# Binder design against an Alteromonadales protein-tyrosine-phosphatase

The target is a protein-tyrosine-phosphatase from Alteromonadales: MSAHPYDVLSLNNGANIIFTPCPGTKTQNLADSIATLKAADTHMLLSLMPQKELEKNNVESINSECKKHDITWFHLPINDDEAPKQPFTSSWNTHKTDILQAIQQKQTIAIHCKGGTGRTGLMAALILNSAGYTKEEVYSLVQSIRPKALTIELQKEYFNNFEV

The starting design is a 76-residue minibinder: MSLERVFERLFEMYLEQTGDPERARARAEAQMDYVREVRFPDGTVILSLYSPEEVAENGPEIEEFERRLARRARRR

Predicted starting complex, target first:
């Protein structure tokens, strides 16, 4: 039985960003997937699937599973293949200080959507740009892990116009 | 995150789940066949835990991706 898949980007300062598909939809059920992410040292999990998408995949219990492992859970929903809009914008403004503090404290942030590619790569890009990486550096880092991230035009335009 | 830490953490997780050190070690060892690490000269590290599905469906693409990462790591 294989563990829930993930890719860890370890930053120069010692923080980590994990790209991963939706827990509970791959090789392990939800509880075991979250345990696997905890074993990967996850401090904070960012879920990008809108509530209805979480329900469709039978994983709406992500928050409660995270609590069992002392993983902070934030919900920043982005519709599949779209640019972020409300309620993402409000959620980002509410949580960005905590997200960036986790990076400064050398902690591990896991990010997921359904496939762990497009929306996940975009969220990672916003975090990296906010943490001081240039847009060029961000494209290089994110696309090294997910070659197709930041290639959907609306998401690319959103990131290119994103102001820290 | 290092390969050694990944193994240790997976072993601990499987031990808690199975209660059986022999099974936990065997599962953790088998999982390490799907773990890859690339270290860049600038200190960046990319560590991947693949699913068997990813390897079966995307094997050639994963091999190309890994070759590209290795070339970048050597050049930096």
């Amino acid at each position: 039985m294989s563990a829930h898949p993930y890719d860890v980007l370890s930053l120069n300062n010692g923080a980590n960003i994990i790209f991963t598909p939706c827990p509970g939809t791959k090789t392990q059920n939800l509880a075991d997937s979250i345990a696997t992410l905890k074993a990967a040292d996850t401090h904070m999990l960012l879920s990008l699937m809108p509530q209805k998408e979480l329900e469709k995949n039978n994983v709406e219990s992500i928050n409660s599973e995270c609590k069992k492992h002392d993983i902070t859970w934030f919900h920043l929903p982005i519709n599949d293949d779209e640019a972020p809009k409300q309620p993402f914008t409000s959620s980002w403004n509410t949580h960005k200080t905590d997200i960036l503090q986790a990076i400064q404290q050398k902690q591990t942030i896991a990010i997921h959507c359904k496939g762990g590619t497009g929306r996940t790569g975009l969220m990672a890009a916003l975090i990296l740009n906010s943490a001081g990486y240039t847009k060029e550096e961000v494209y290089s880092l994110v696309q090294s892990i997910r070659p197709k991230a930041l290639t959907i035009e609306l998401q690319k335009e959103y990131f290119n116009n994103f102001e820290v | 995150m290092s390969l050694e830490r990944v193994f240790e953490r997976l072993f601990e997780m499987y031990l808690e789940q199975t209660g059986d050190p022999e099974r936990a070690r065997a599962r953790a060892e088998a999982q390490m066949d799907y773990v890859r690490e690339v270290r860049f000269p600038d200190g960046t590290v990319i560590l991947s835990l693949y699913s068997p599905e990813e390897v079966a469906e995307n094997g050639p693409e994963i091999e190309e991706f890994e070759r590209r990462l290795a070339r970048r790591a050597r050049r930096r």

Every structure and outcome here is computed, and none has been confirmed by experiment.

1. Binder F65, in the third helix, packs against target I145. Would you keep the F65H variant or drop it? Keep it, since predicted binding improves. Histidine still packs on I145, reaches P147 and forms a hydrogen bond with the backbone of S144, while binder I46 gains contact with S144. A ring that can both pack and hydrogen bond probably suits this end of a target helix. This variant becomes the incumbent, the best design so far and the base for further swaps.

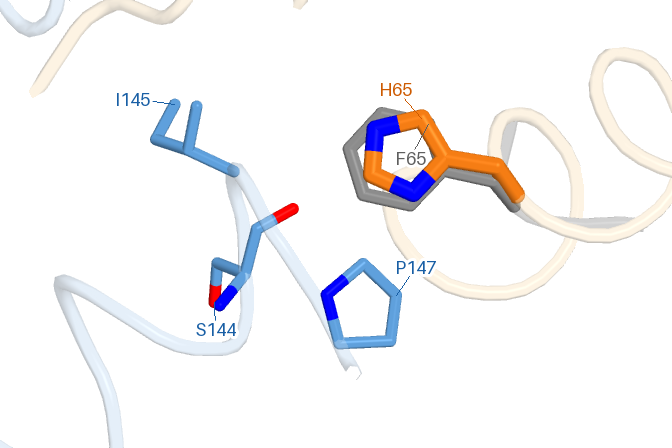
F65H beside target S144, I145 and P147, with the old side chain in gray, the new one in orange and target residues in blue. Only one of the repeated predictions is pictured each time, with dashes for its possible hydrogen bonds; a bond that most other predictions lack is treated as absent in the text.

2. Binder V6, in the first helix, only grazes target Y6. If the binder carried V6T, would it bind more strongly? No, predicted binding stays about the same. Threonine is close to valine in shape and is just as marginal a neighbor of Y6, so its hydroxyl seems to have little to gain or spoil. The incumbent stays.

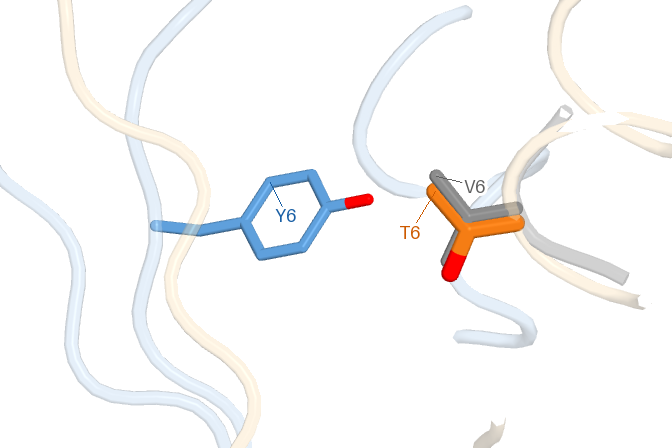
V6T near target Y6.

3. Binder L49, in the second strand, packs on target A3 and Y6 and pairs its backbone with Y6. What does L49A do to the interaction? It is predicted to loosen it, so leucine stays. Alanine keeps both kinds of contact with Y6 but cannot reach A3. Binder M1 gains packing on target V8, and binder D42 a backbone hydrogen bond to target N12, yet these apparently cannot make up for the smaller nonpolar surface.

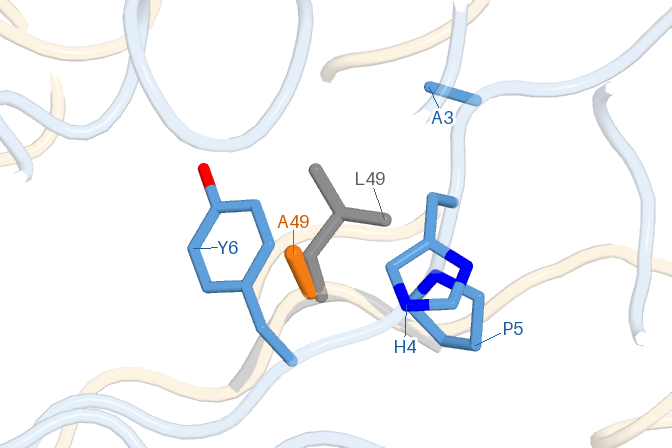
L49A with target A3, H4, P5 and Y6.

4. Binder I46, on the same strand, rests against target S144 and I145. Is I46A expected to enhance or reduce affinity? It is expected to reduce it, and is set aside. Alanine merely brushes target V8 and I145, and binder R72 loses its hydrogen bond to S144. A methyl group is probably too short to fill the space between the binder strand and the target helix.

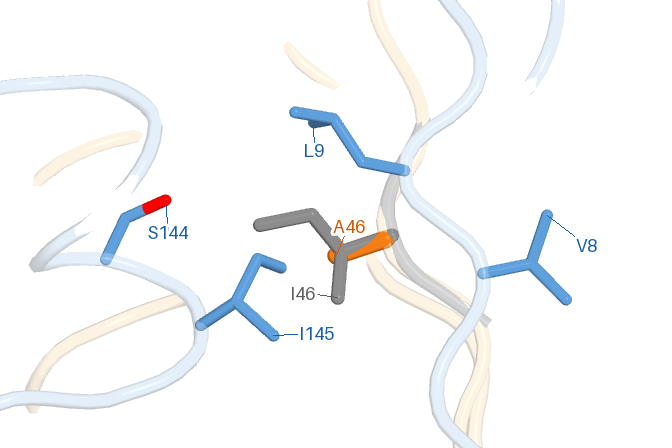
I46A among target V8, L9, S144 and I145.

5. Binder V45 forms a backbone hydrogen bond with target S10. How would you categorise V45N: affinity-enhancing, affinity-reducing or affinity-neutral? It is predicted to be strongly affinity-reducing, and is discarded. The binder adopts a different pose, in which N45 has no lasting contact with the target. Asparagine is a poor strand former, so it may unsettle the backbone pairing that aligns the two proteins.

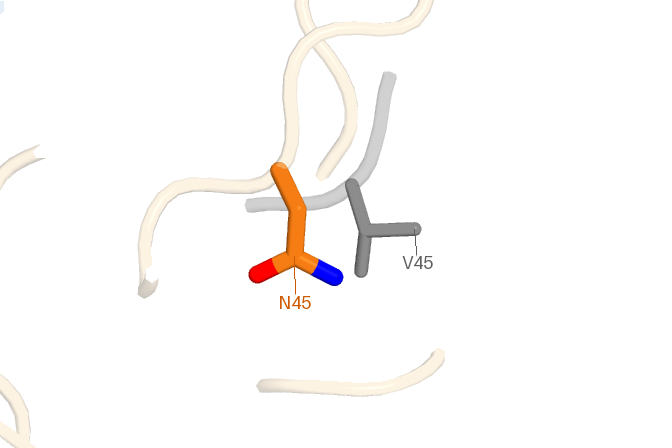
V45N, with the old binder laid onto the new pose and no target residue close enough to draw.

6. Binder S51, in a loop after the second strand, lies at the fringe of target S2, P5 and T27. Would you keep S51H or drop it? Drop it, as predicted binding suffers. Histidine does pack on T27, so the contacts leave the decline unexplained. Serine often caps the start of a helix, and it may serve the binder's third helix in that way.

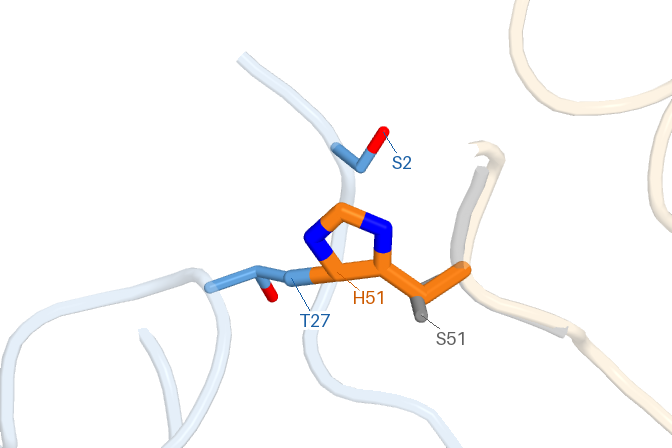
S51H near target S2 and T27.

7. Back at binder V45, whose backbone pairs with target S10, would V45M strengthen binding? No, modelled binding hardly moves, and valine stays. Methionine preserves the hydrogen bond and adds packing on S10. Set beside V45N, this suggests that maintaining the strand matters more here than adding side-chain contact.

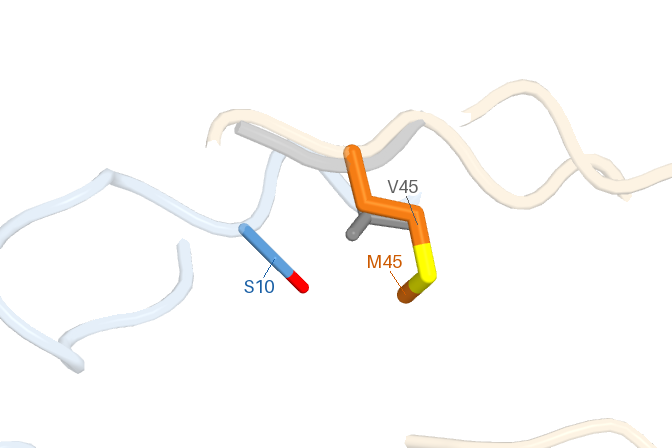
V45M beside target S10.

8. Binder T44, also in the second strand, sits just at the edge of target L9, S10, N12 and L141. What does T44Y do to the interaction? Nothing notable is predicted, and the incumbent holds. Tyrosine packs on target L11, N12, Y133 and L141 and forms a hydrogen bond with N12. The site evidently has room for a ring, but the contacts do not explain why filling it brings no gain.

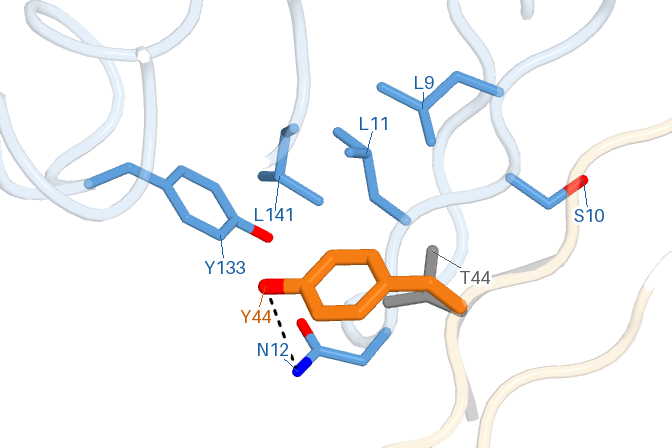
T44Y with target L9, S10, L11, N12, Y133 and L141.

9. Binder R9, in the first helix, forms a salt bridge with target D41, hydrogen bonds to the backbone of K38 and A39, and packs on A39. Binder G43, in the second strand, skims target S10 and N12. Is R9I/G43Y expected to enhance or reduce affinity? It is expected to reduce it sharply, and neither swap is kept. Isoleucine retains only the packing on A39, and tyrosine remains peripheral. Binder M13 trades target A35 and T36 for A3, binder Q31 stops packing on A3, and binder Y14 gains a hydrogen bond to the backbone of target M1. Losing arginine's polar grip is a plausible cause, though replacing the glycine could also strain the binder.

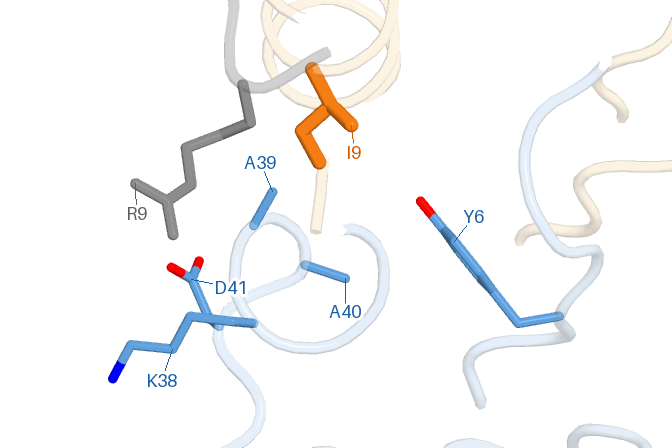
R9I with target Y6, K38, A39, A40 and D41.

10. Binder Q31, in the second helix, packs on target A3 and forms a hydrogen bond with its backbone, while binder E66, in the third helix, makes no steady target contact. Where does Q31E/E66W fall: enhancing, reducing or neutral? It is computed to enhance affinity, and becomes the incumbent. Glutamate keeps the A3 contacts and adds packing on target S2, whereas tryptophan stays off the interface. Binder M1 and V45 gain packing on target V8 and S10 respectively, while binder L49 loses A3 and binder R72 loses its bond to the backbone of target S140. A negative charge may suit the target's N-terminus, or tryptophan may act through the binder's fold, but the two effects cannot be separated.

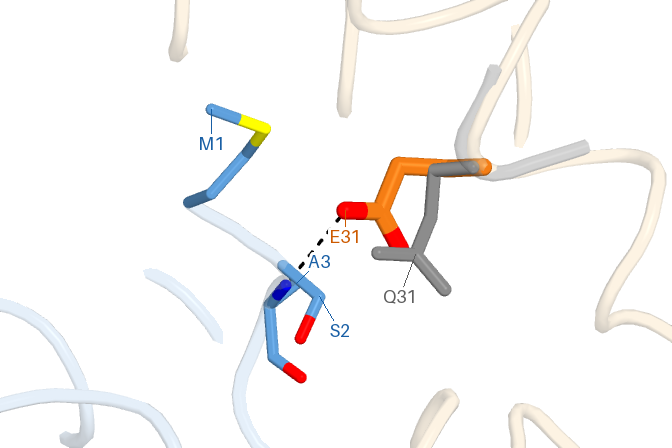
Q31E beside target M1, S2 and A3.

11. Binder R9 holds target K38, A39 and D41, and binder D42, in a loop, scarcely meets target N12. Would you keep R9M/D42R or drop it? Drop it, because predicted binding suffers badly. No reliable pose emerges, so the new contacts cannot be read. Methionine cannot form arginine's salt bridge, and D42R reverses a charge in the loop; either or both could be responsible.

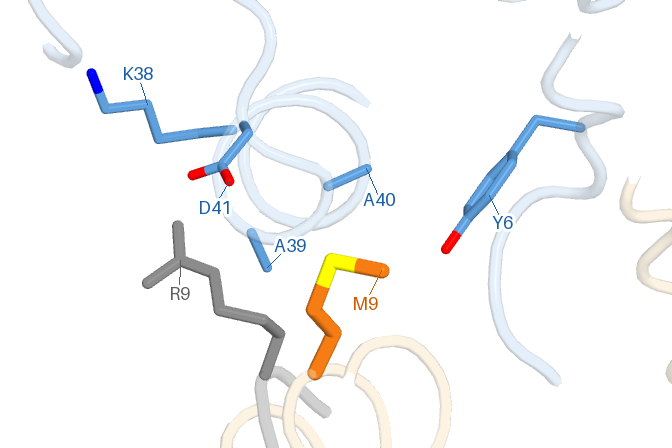
R9M with target Y6, K38, A39, A40 and D41.

12. In the incumbent, binder V45 both pairs with and packs on target S10. Would the binder hold more tightly with V45T? No, predicted binding is much the same, and valine remains. Threonine loses the packing but keeps the backbone bond. It is polar like asparagine but branched like valine, which suggests that this position depends more on strand preference than on being nonpolar.

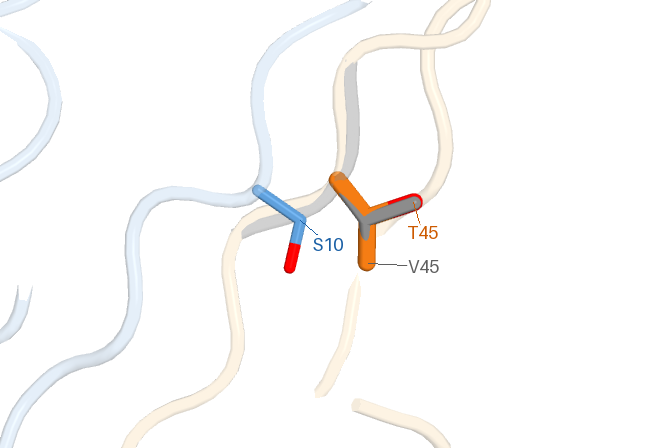
V45T beside target S10.

13. Binder L47, in the second strand, pairs with and packs on target V8, and binder L69, in the third helix, packs on target S144. What does L47Y/L69W do to the interaction? It is predicted to loosen it greatly, so both leucines stay. Tyrosine keeps the V8 contacts, and tryptophan touches target Q143 as well as S144. However, binder M1 and V45 lose a backbone bond and packing, respectively, with target S10, and binder I46 loses S144. The larger rings may wedge neighboring contacts apart, though neither can be singled out.

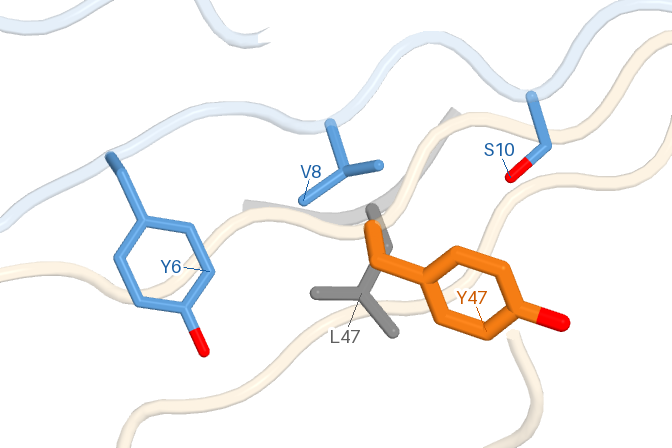
L47Y with target Y6, V8 and S10.

14. Binder L69 lies against target S144. Is L69R expected to enhance or reduce affinity? A reduction is expected, and the incumbent stands. Arginine replaces the packing with a hydrogen bond to the S144 backbone, but binder I46 loses S144 and binder R72 loses its bonds to target S140 and S144. A long, charged side chain so close to R72 probably disturbs a patch that compact leucine supports.

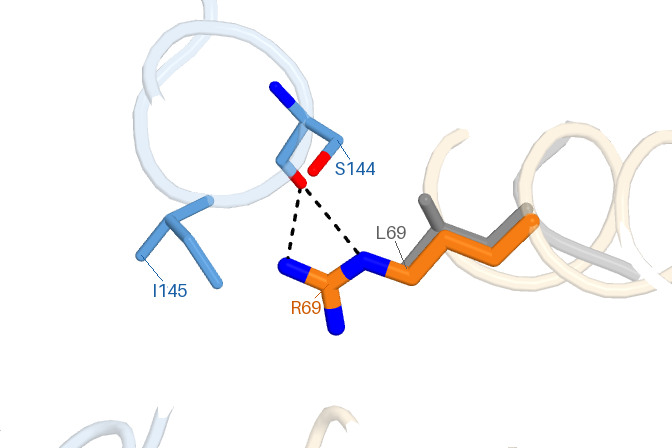
L69R near target S144 and I145.

15. Binder D42 makes only glancing contact with target N12. Would you class D42F as enhancing, reducing or neutral? It is predicted to reduce affinity severely, and is rejected. No trustworthy pose is found, leaving no contacts to explain the result. Aspartate often stabilizes tight turns, so it may shape the loop leading into the pairing strand. That would also fit R9M/D42R, and it means R9M cannot simply be blamed for that outcome.

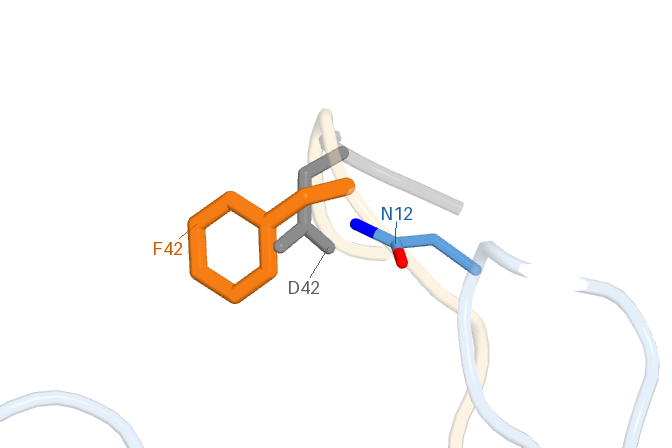
D42F near target N12, with the variant laid onto the earlier design's pose.

16. Binder I46 packs on target S144 and I145, and binder R72, in the third helix, forms hydrogen bonds with target S140 and S144. Would you keep I46M/R72S or drop it? Either way, predicted binding doesn't shift, so the incumbent stays. Methionine extends the packing to target L9 and L141, serine makes no steady contact, and binder S48 gains packing on target D7. A gain may offset a loss, or both swaps may matter little.

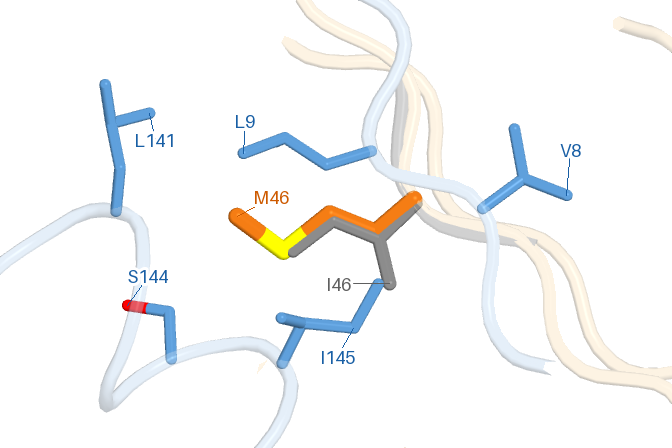
I46M among target V8, L9, L141, S144 and I145.

The best design overall carries Q31E/E66W together with F65H. It has a confidently modelled interface and is predicted to bind far better than the start.

Its sequence is: MSLERVFERLFEMYLEQTGDPERARARAEAEMDYVREVRFPDGTVILSLYSPEEVAENGPEIEEHWRRLARRARRR

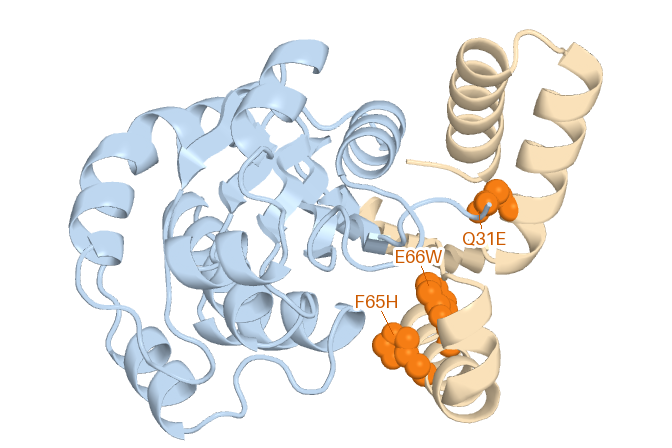
The final complex, with the target in pale blue, the binder in pale orange and the side chains changed from the start as orange spheres.

The predictions favor a binder whose strand pairs with target Y6, V8 and S10 through binder positions 49, 47 and 45. Position 45 accepts valine, threonine or methionine, while 46 and 49 do better with substantial nonpolar side chains than with alanine. Against target S144 to P147, the models prefer histidine at binder 65 and leucine at 69. On the other side of the strand, the best design retains binder R5 and R9 against target D41 and M13 against A35, T36 and A39, although none was tested alone. Binder E31, at the target's N-terminus, is supported only in combination with W66.

The same predictions argue against asparagine at binder 45, histidine at 51, arginine at 69, large aromatics at 47 and 69 together, and replacing D42 or, less certainly, R9. Added contacts alone do not ensure better predicted binding, and a residue that hardly meets the target can still be worth preserving.